Student: The target is a hemerythrin family protein from Geothrix, and the site is a mostly helical surface with a hydrophobic patch among charged residues.

Its sequence is: MAFLSWHQRFSVGHAEIDQQHRRLFELVNHFDDVIQMGMPGELPHIVEDIISLGDAHFRFEEGVIQDTGFPRVAEHRKMHAELLDQIRVMQTRLMAGGHVSHKAVVRFLADWLTNHILREDMEYKPYLRT

The starting minibinder is: NMTKEEAKEIIQALIELLENSGAKQENILEMLSKLKEMSEEIKEEYVDEDEVDYLAILAAIVINAVEKAQ

Tutor: All structures and binding effects here come from computation rather than measurement. Each variant is compared with the incumbent, the best design so far.

Student: The first binder mutations are Ser33→Asp and Ala56→Gly. The old residues graze target Arg119 and Arg93, respectively. What happens?

Tutor: The pair gives a predicted gain and is carried forward. Asp33 forms a salt bridge with Arg119, while Gly56 still grazes Arg93. Charge pairing may help, but neither mutation is isolated.

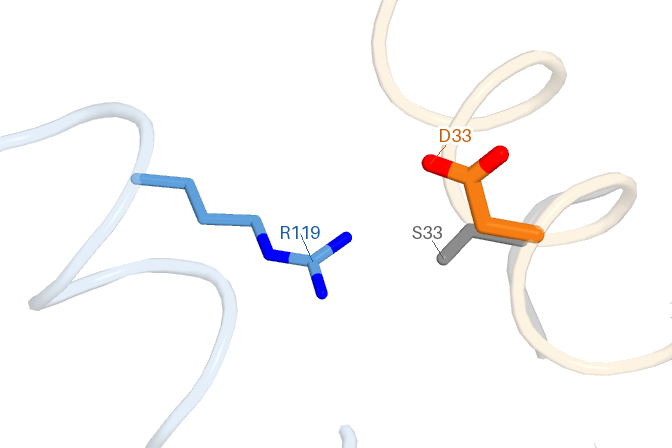
Ser33→Asp beside target Arg119, with the old side chain gray, the new one orange and target residues blue. In every panel, a dashed line is a polar contact in that particular model; only those that persist from model to model count as bonds in the text.

Student: What about Gln25→Asn with Tyr54→Gly? Gln25 brushes target Lys78 and Glu82; Tyr54 lies against target Arg107 and Phe108 and hydrogen-bonds to Asp111.

Tutor: They are predicted to impair binding. Asn25 only brushes Glu82, Gly54 scarcely reaches target Ala104, and binder Glu51 loses its bridge to Arg107. Removing the ring is a plausible cause, though Asn25 may contribute.

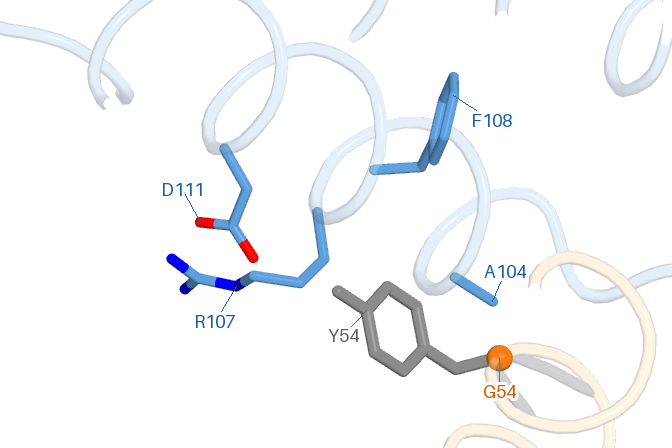
Tyr54→Gly with target Ala104, Arg107, Phe108 and Asp111.

Student: Ile57 nestles among target Met90, Val100, Ala104, Val105 and Phe108. How does Ile57→Phe fare?

Tutor: It is a predicted loss. Phe57 keeps only Met90 and Phe108, suggesting that a bulky, flat ring fits this patch less well than branched isoleucine.

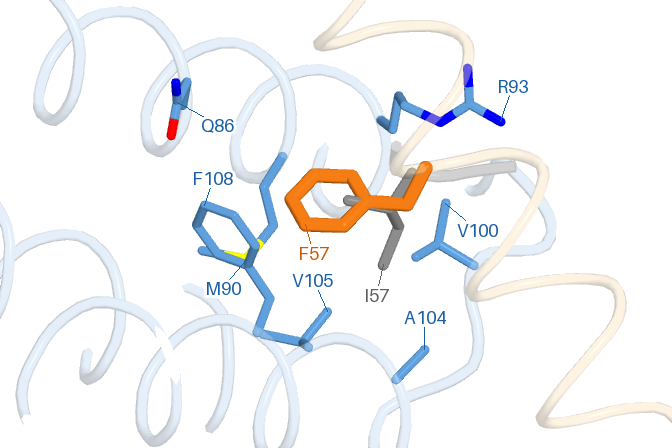
Ile57→Phe amid target Met90, Val100, Ala104, Val105 and Phe108.

Student: And Leu58→Glu, where leucine has no persistent target contact?

Tutor: A large loss is predicted, with no reliable bound arrangement. Contacts cannot explain it; perhaps the charge disturbs the binder's own hydrophobic packing.

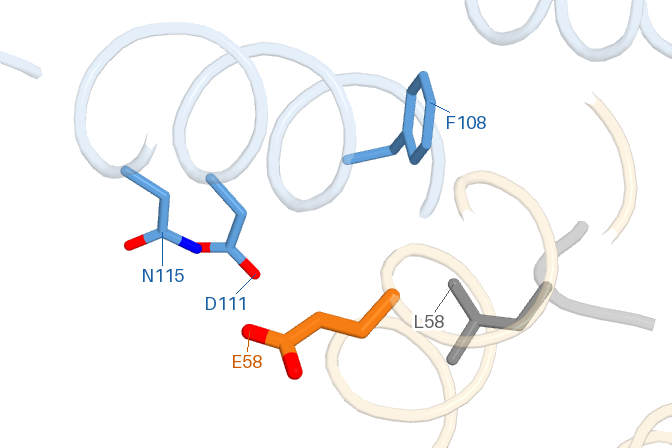
Leu58→Glu overlaid on the earlier pose, near target Phe108, Asp111 and Asn115.

Student: Ala65 also lacks a persistent target contact. What does Ala65→Phe do?

Tutor: It is predicted to improve binding greatly, making this the incumbent. Phe65 and binder Ile28 now rest against target Glu82, which also gains a salt bridge from binder Lys68. Binder Glu30 meets target Glu120. The ring probably fills a gap and settles its neighbours.

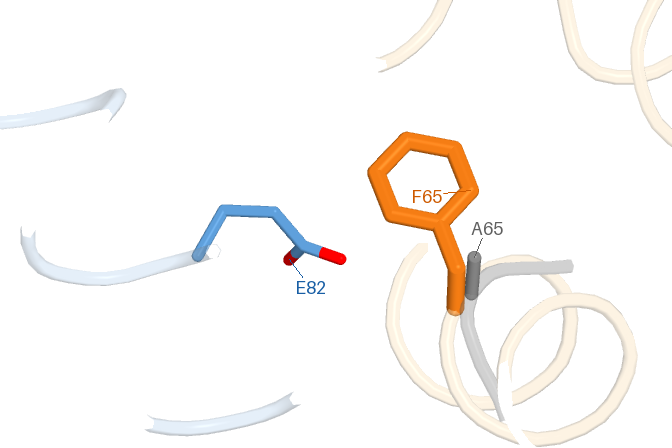
Ala65→Phe beside target Glu82.

Student: In this incumbent, Asp33 only grazes target Arg119. What follows from Asp33→Thr?

Tutor: A predicted loss. Thr33 makes no lasting contact, and binder Lys68 loses its bridge to target Glu82. Even a loosely placed negative charge may help near arginine.

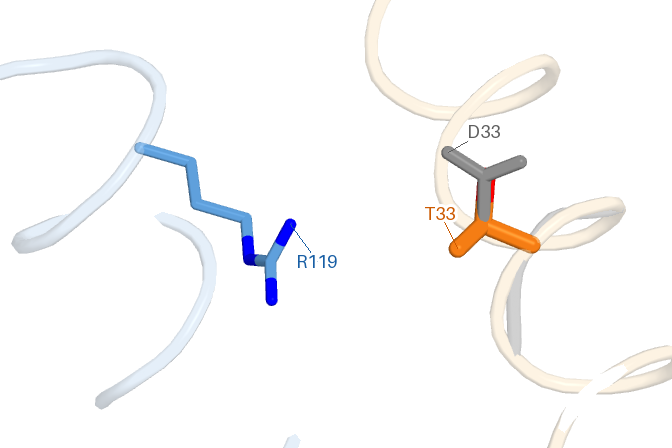
Asp33→Thr beside target Arg119.

Student: What of Tyr54→Gln, replacing the residue that meets target Arg107, Phe108 and Asp111?

Tutor: That is predicted to impair binding severely, and the binder cannot be placed with confidence. Glutamine can hydrogen-bond, but presumably cannot replace the ring's broad packing surface.

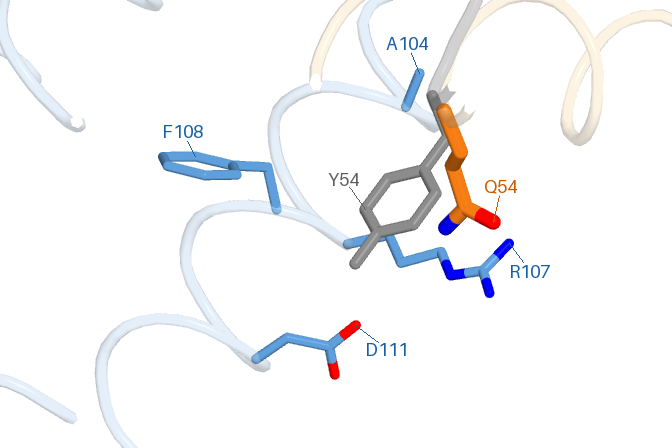
Tyr54→Gln overlaid on the earlier pose, with target Arg107, Phe108 and Asp111.

Student: Next come Glu26→Leu and Ile57→Val. Glu26 bridges to target Arg72 near the like-charged Glu123; Ile57 now touches target Met90, Arg93, Ala104, Val105 and Phe108.

Tutor: Together they bring a large predicted loss. Leu26 trades the bridge for packing against target Met79 and Glu120, while Val57 keeps only Met90, Ala104 and Phe108. Binder hydrogen bonds to target Ser101 also disappear. Lost charge pairing and thinner packing could both matter.

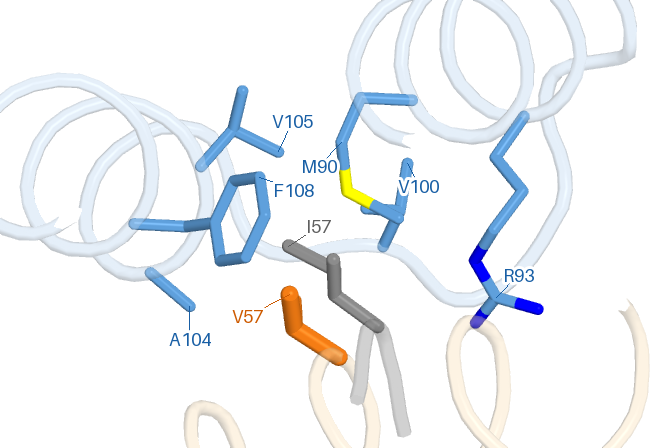
Ile57→Val amid target Met90, Arg93, Ala104, Val105 and Phe108.

Student: Glu51 forms a salt bridge with target Arg107. How about Glu51→Gln?

Tutor: The prediction is a loss. Gln51 has no stable target contact, although binder Glu41 picks up Arg107. Since glutamine is similar in size, the missing charge is the likely reason.

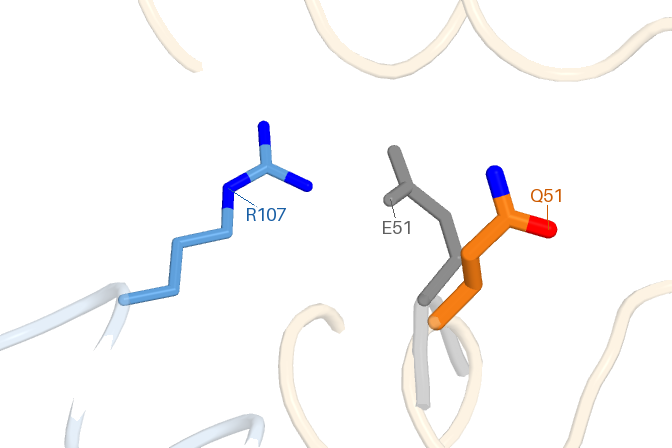
Glu51→Gln beside target Arg107.

Student: And Ile61→Thr with Phe65→Ala? Ile61 sits against target Gln86, Val89 and Phe108, and Phe65 against target Glu82.

Tutor: The predicted loss is large. Thr61 keeps the same partners, but Ala65 has none, and binder Ile28 and Lys68 let go of Glu82. This fits a reversal of phenylalanine's earlier benefit, though threonine may add a cost.

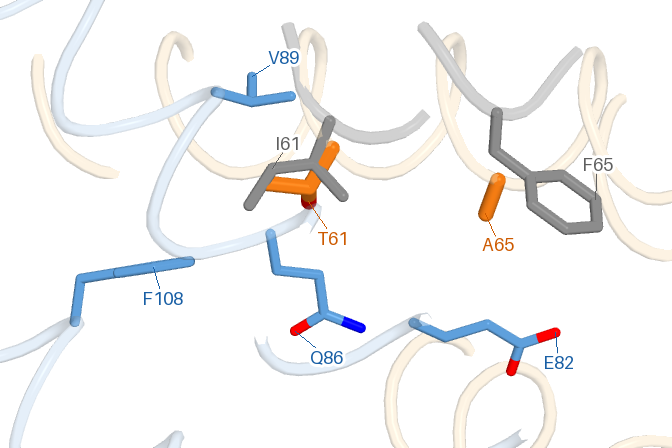
Ile61→Thr and Phe65→Ala with target Glu82, Gln86, Val89 and Phe108.

Student: What about Glu26→Asn with Ala60→Leu? Glu26 pairs with target Arg72, while Ala60 skims target Val89 and Arg93.

Tutor: This variant is predicted to impair binding sharply. Asn26 hydrogen-bonds to target Glu75 instead, and Leu60 presses against Val89 and Arg93. The lost bridge, crowding by leucine, or both could be responsible.

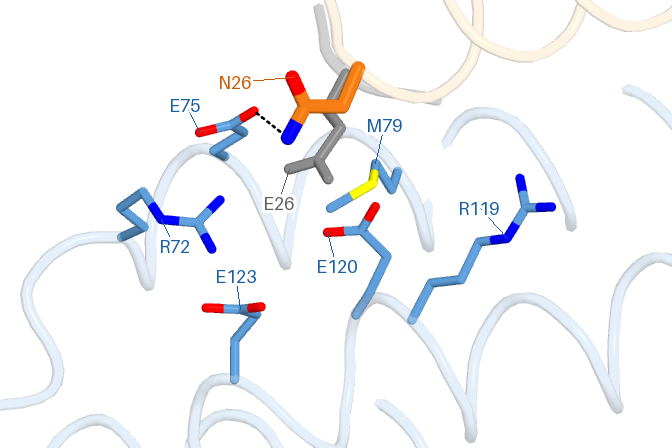
Glu26→Asn with target Arg72, Glu75, Met79 and Glu123.

Student: Now Gln25→Asn comes with Ile61→Thr. Gln25 hydrogen-bonds to target Lys78's backbone, and Ile61 touches target Gln86, Val89 and Phe108.

Tutor: A loss is predicted. Asn25 bonds to target Glu82 instead, Thr61 retains its neighbours, and binder Glu26 loses its bridge to target Arg72. Shorter reach at 25 or polarity at 61 may hurt, but neither mutation appears alone.

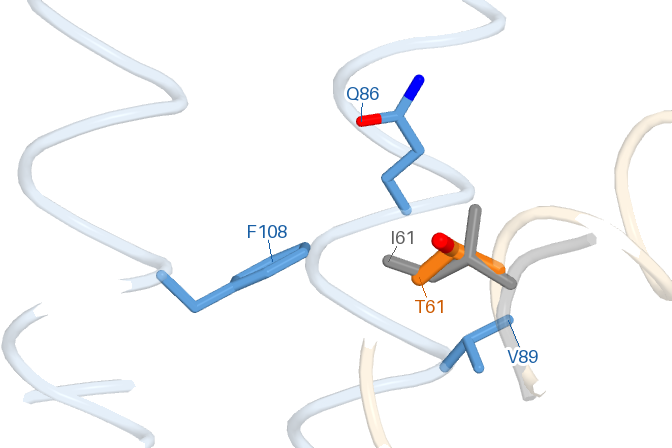
Ile61→Thr with target Gln86, Val89 and Phe108.

Student: Asn27 hydrogen-bonds to target Met79's backbone and lies against Met79 and Glu82. What does Asn27→Ser do?

Tutor: It is predicted to impair binding. Ser27 bonds to Glu82 instead, and binder Glu26 again loses its bridge. Serine may be too short to hold the original backbone contact.

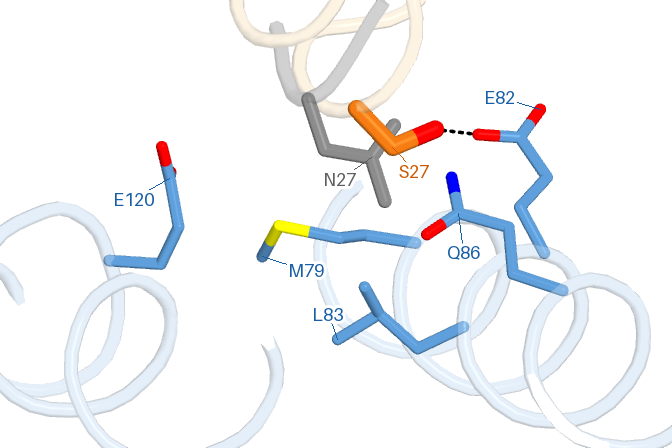
Asn27→Ser with target Met79, Glu82 and Leu83.

Student: And Glu26→Asp with Glu51→Ser? These glutamates bridge to target Arg72 and Arg107, respectively.

Tutor: They produce a large predicted loss. Asp26 keeps its bridge, Ser51 hardly reaches Arg107, and binder Ile28 and Lys68 lose target Glu82. Removing the charge at 51 probably costs something again, and the shorter aspartate may shift the binder.

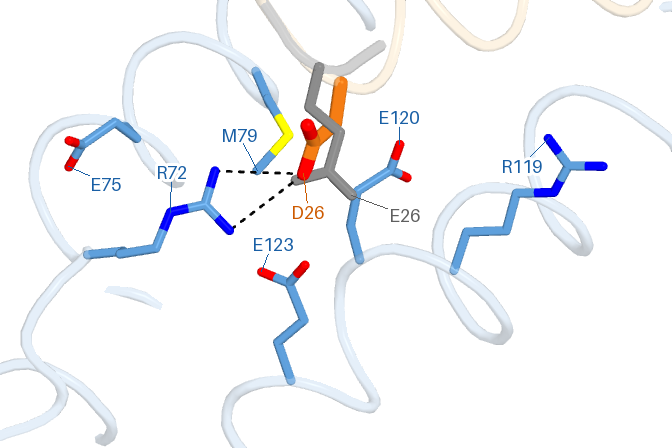
Glu26→Asp with target Arg72, Met79 and Glu123.

Student: Ile28 rests on target Glu82. How does Ile28→Ala compare?

Tutor: It is predicted to impair binding greatly. Ala28 has no lasting target contact, suggesting that this spot needs more bulk than a methyl group offers.

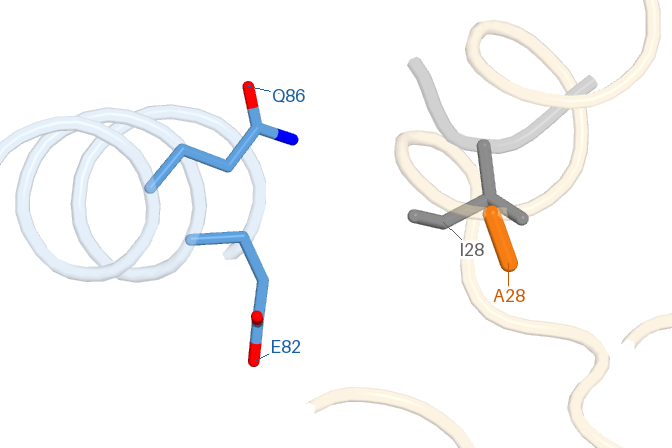
Ile28→Ala with target Glu82 and Gln86.

Student: Lys68 bridges to both target Glu82 and Asp85. What about Lys68→Gln?

Tutor: That gives a large predicted loss, with the bound arrangement uncertain. Neutral glutamine cannot form salt bridges, so this acidic pair probably needs a positive partner.

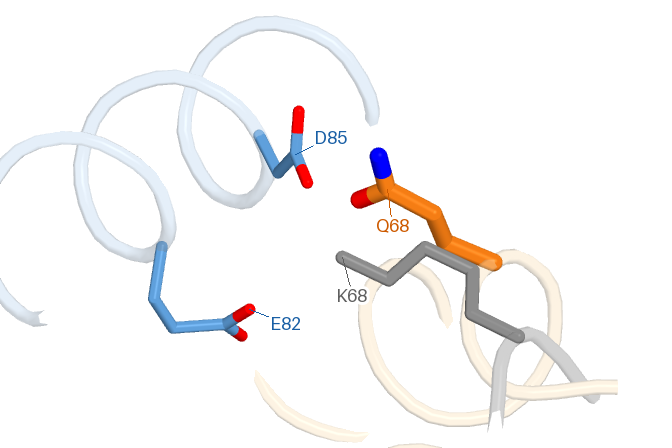
Lys68→Gln overlaid on the earlier pose, with target Glu82 and Asp85.

Student: Glu30 lies against target Arg119 and the like-charged Glu120. And Glu30→Asp?

Tutor: Predicted binding is essentially unchanged, so the incumbent stays. Asp30 adds a salt bridge to Arg119 but no longer packs against Glu120, whose charge remains close. These effects may cancel.

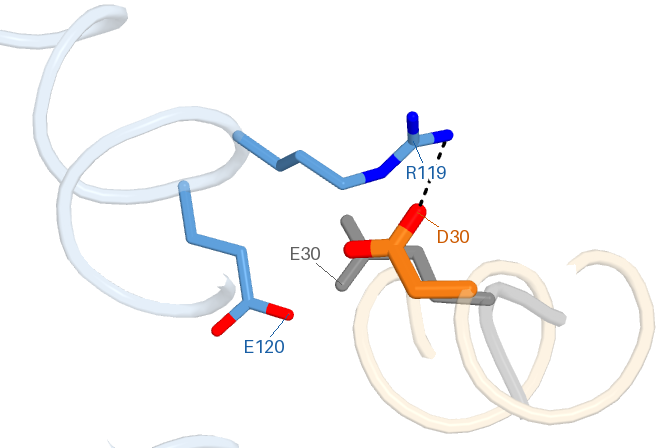
Glu30→Asp with target Arg119 and Glu120.

Student: Val52 has no persistent target contact. What comes of Val52→Ala?

Tutor: A predicted gain, and a new incumbent. Ala52 has no persistent contact either, so the contacts leave this result unexplained.

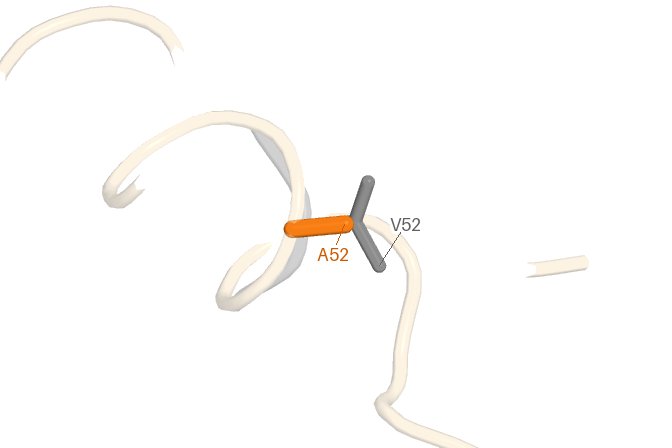
Val52→Ala, with no target residue near enough to draw.

Student: Which design is best overall?

Tutor: The one carrying Ser33→Asp, Val52→Ala, Ala56→Gly and Ala65→Phe, a large predicted gain over the start with a confidently modelled interface.

Its sequence is: NMTKEEAKEIIQALIELLENSGAKQENILEMLDKLKEMSEEIKEEYVDEDEADYLGILAAIVINFVEKAQ

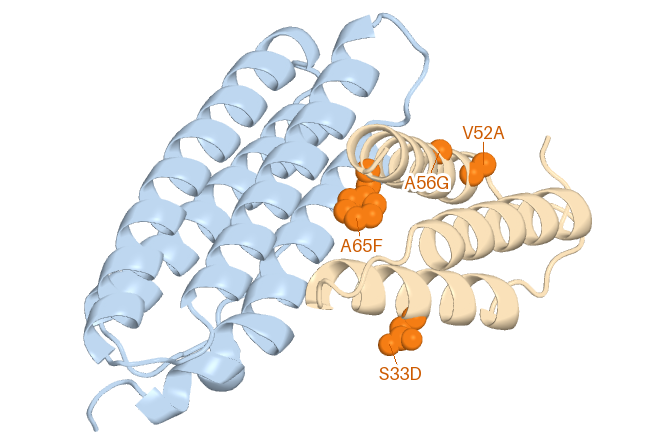
The final complex, with the target pale blue, the binder pale orange and side chains that differ from the start as orange spheres.

Student: What does this target want from a binder?

Tutor: The predictions favor a binder helix that lays Tyr54, Ile57 and probably Ile61 around target Phe108: a hydrogen-bonding aromatic followed by branched hydrophobic side chains. Around target Glu82, they favor bulk from binder Ile28 and Phe65, plus a positive Lys68 that also reaches target Asp85.

At the edges, they favor binder Asn27 for target Met79's backbone, probably Glu26 for target Arg72, and acidic residues at 33 and 51, although neither of those two holds a steady contact in the final model. Binder Asp50 and Asp53 hydrogen-bond to target Ser101 but are never varied.

The predictions argue against removing the ring at binder position 54, adding one at 57, shrinking 27 or 28, neutralizing 51 or 68, or replacing Leu58 with an acid, even though that leucine has no steady hold on the target.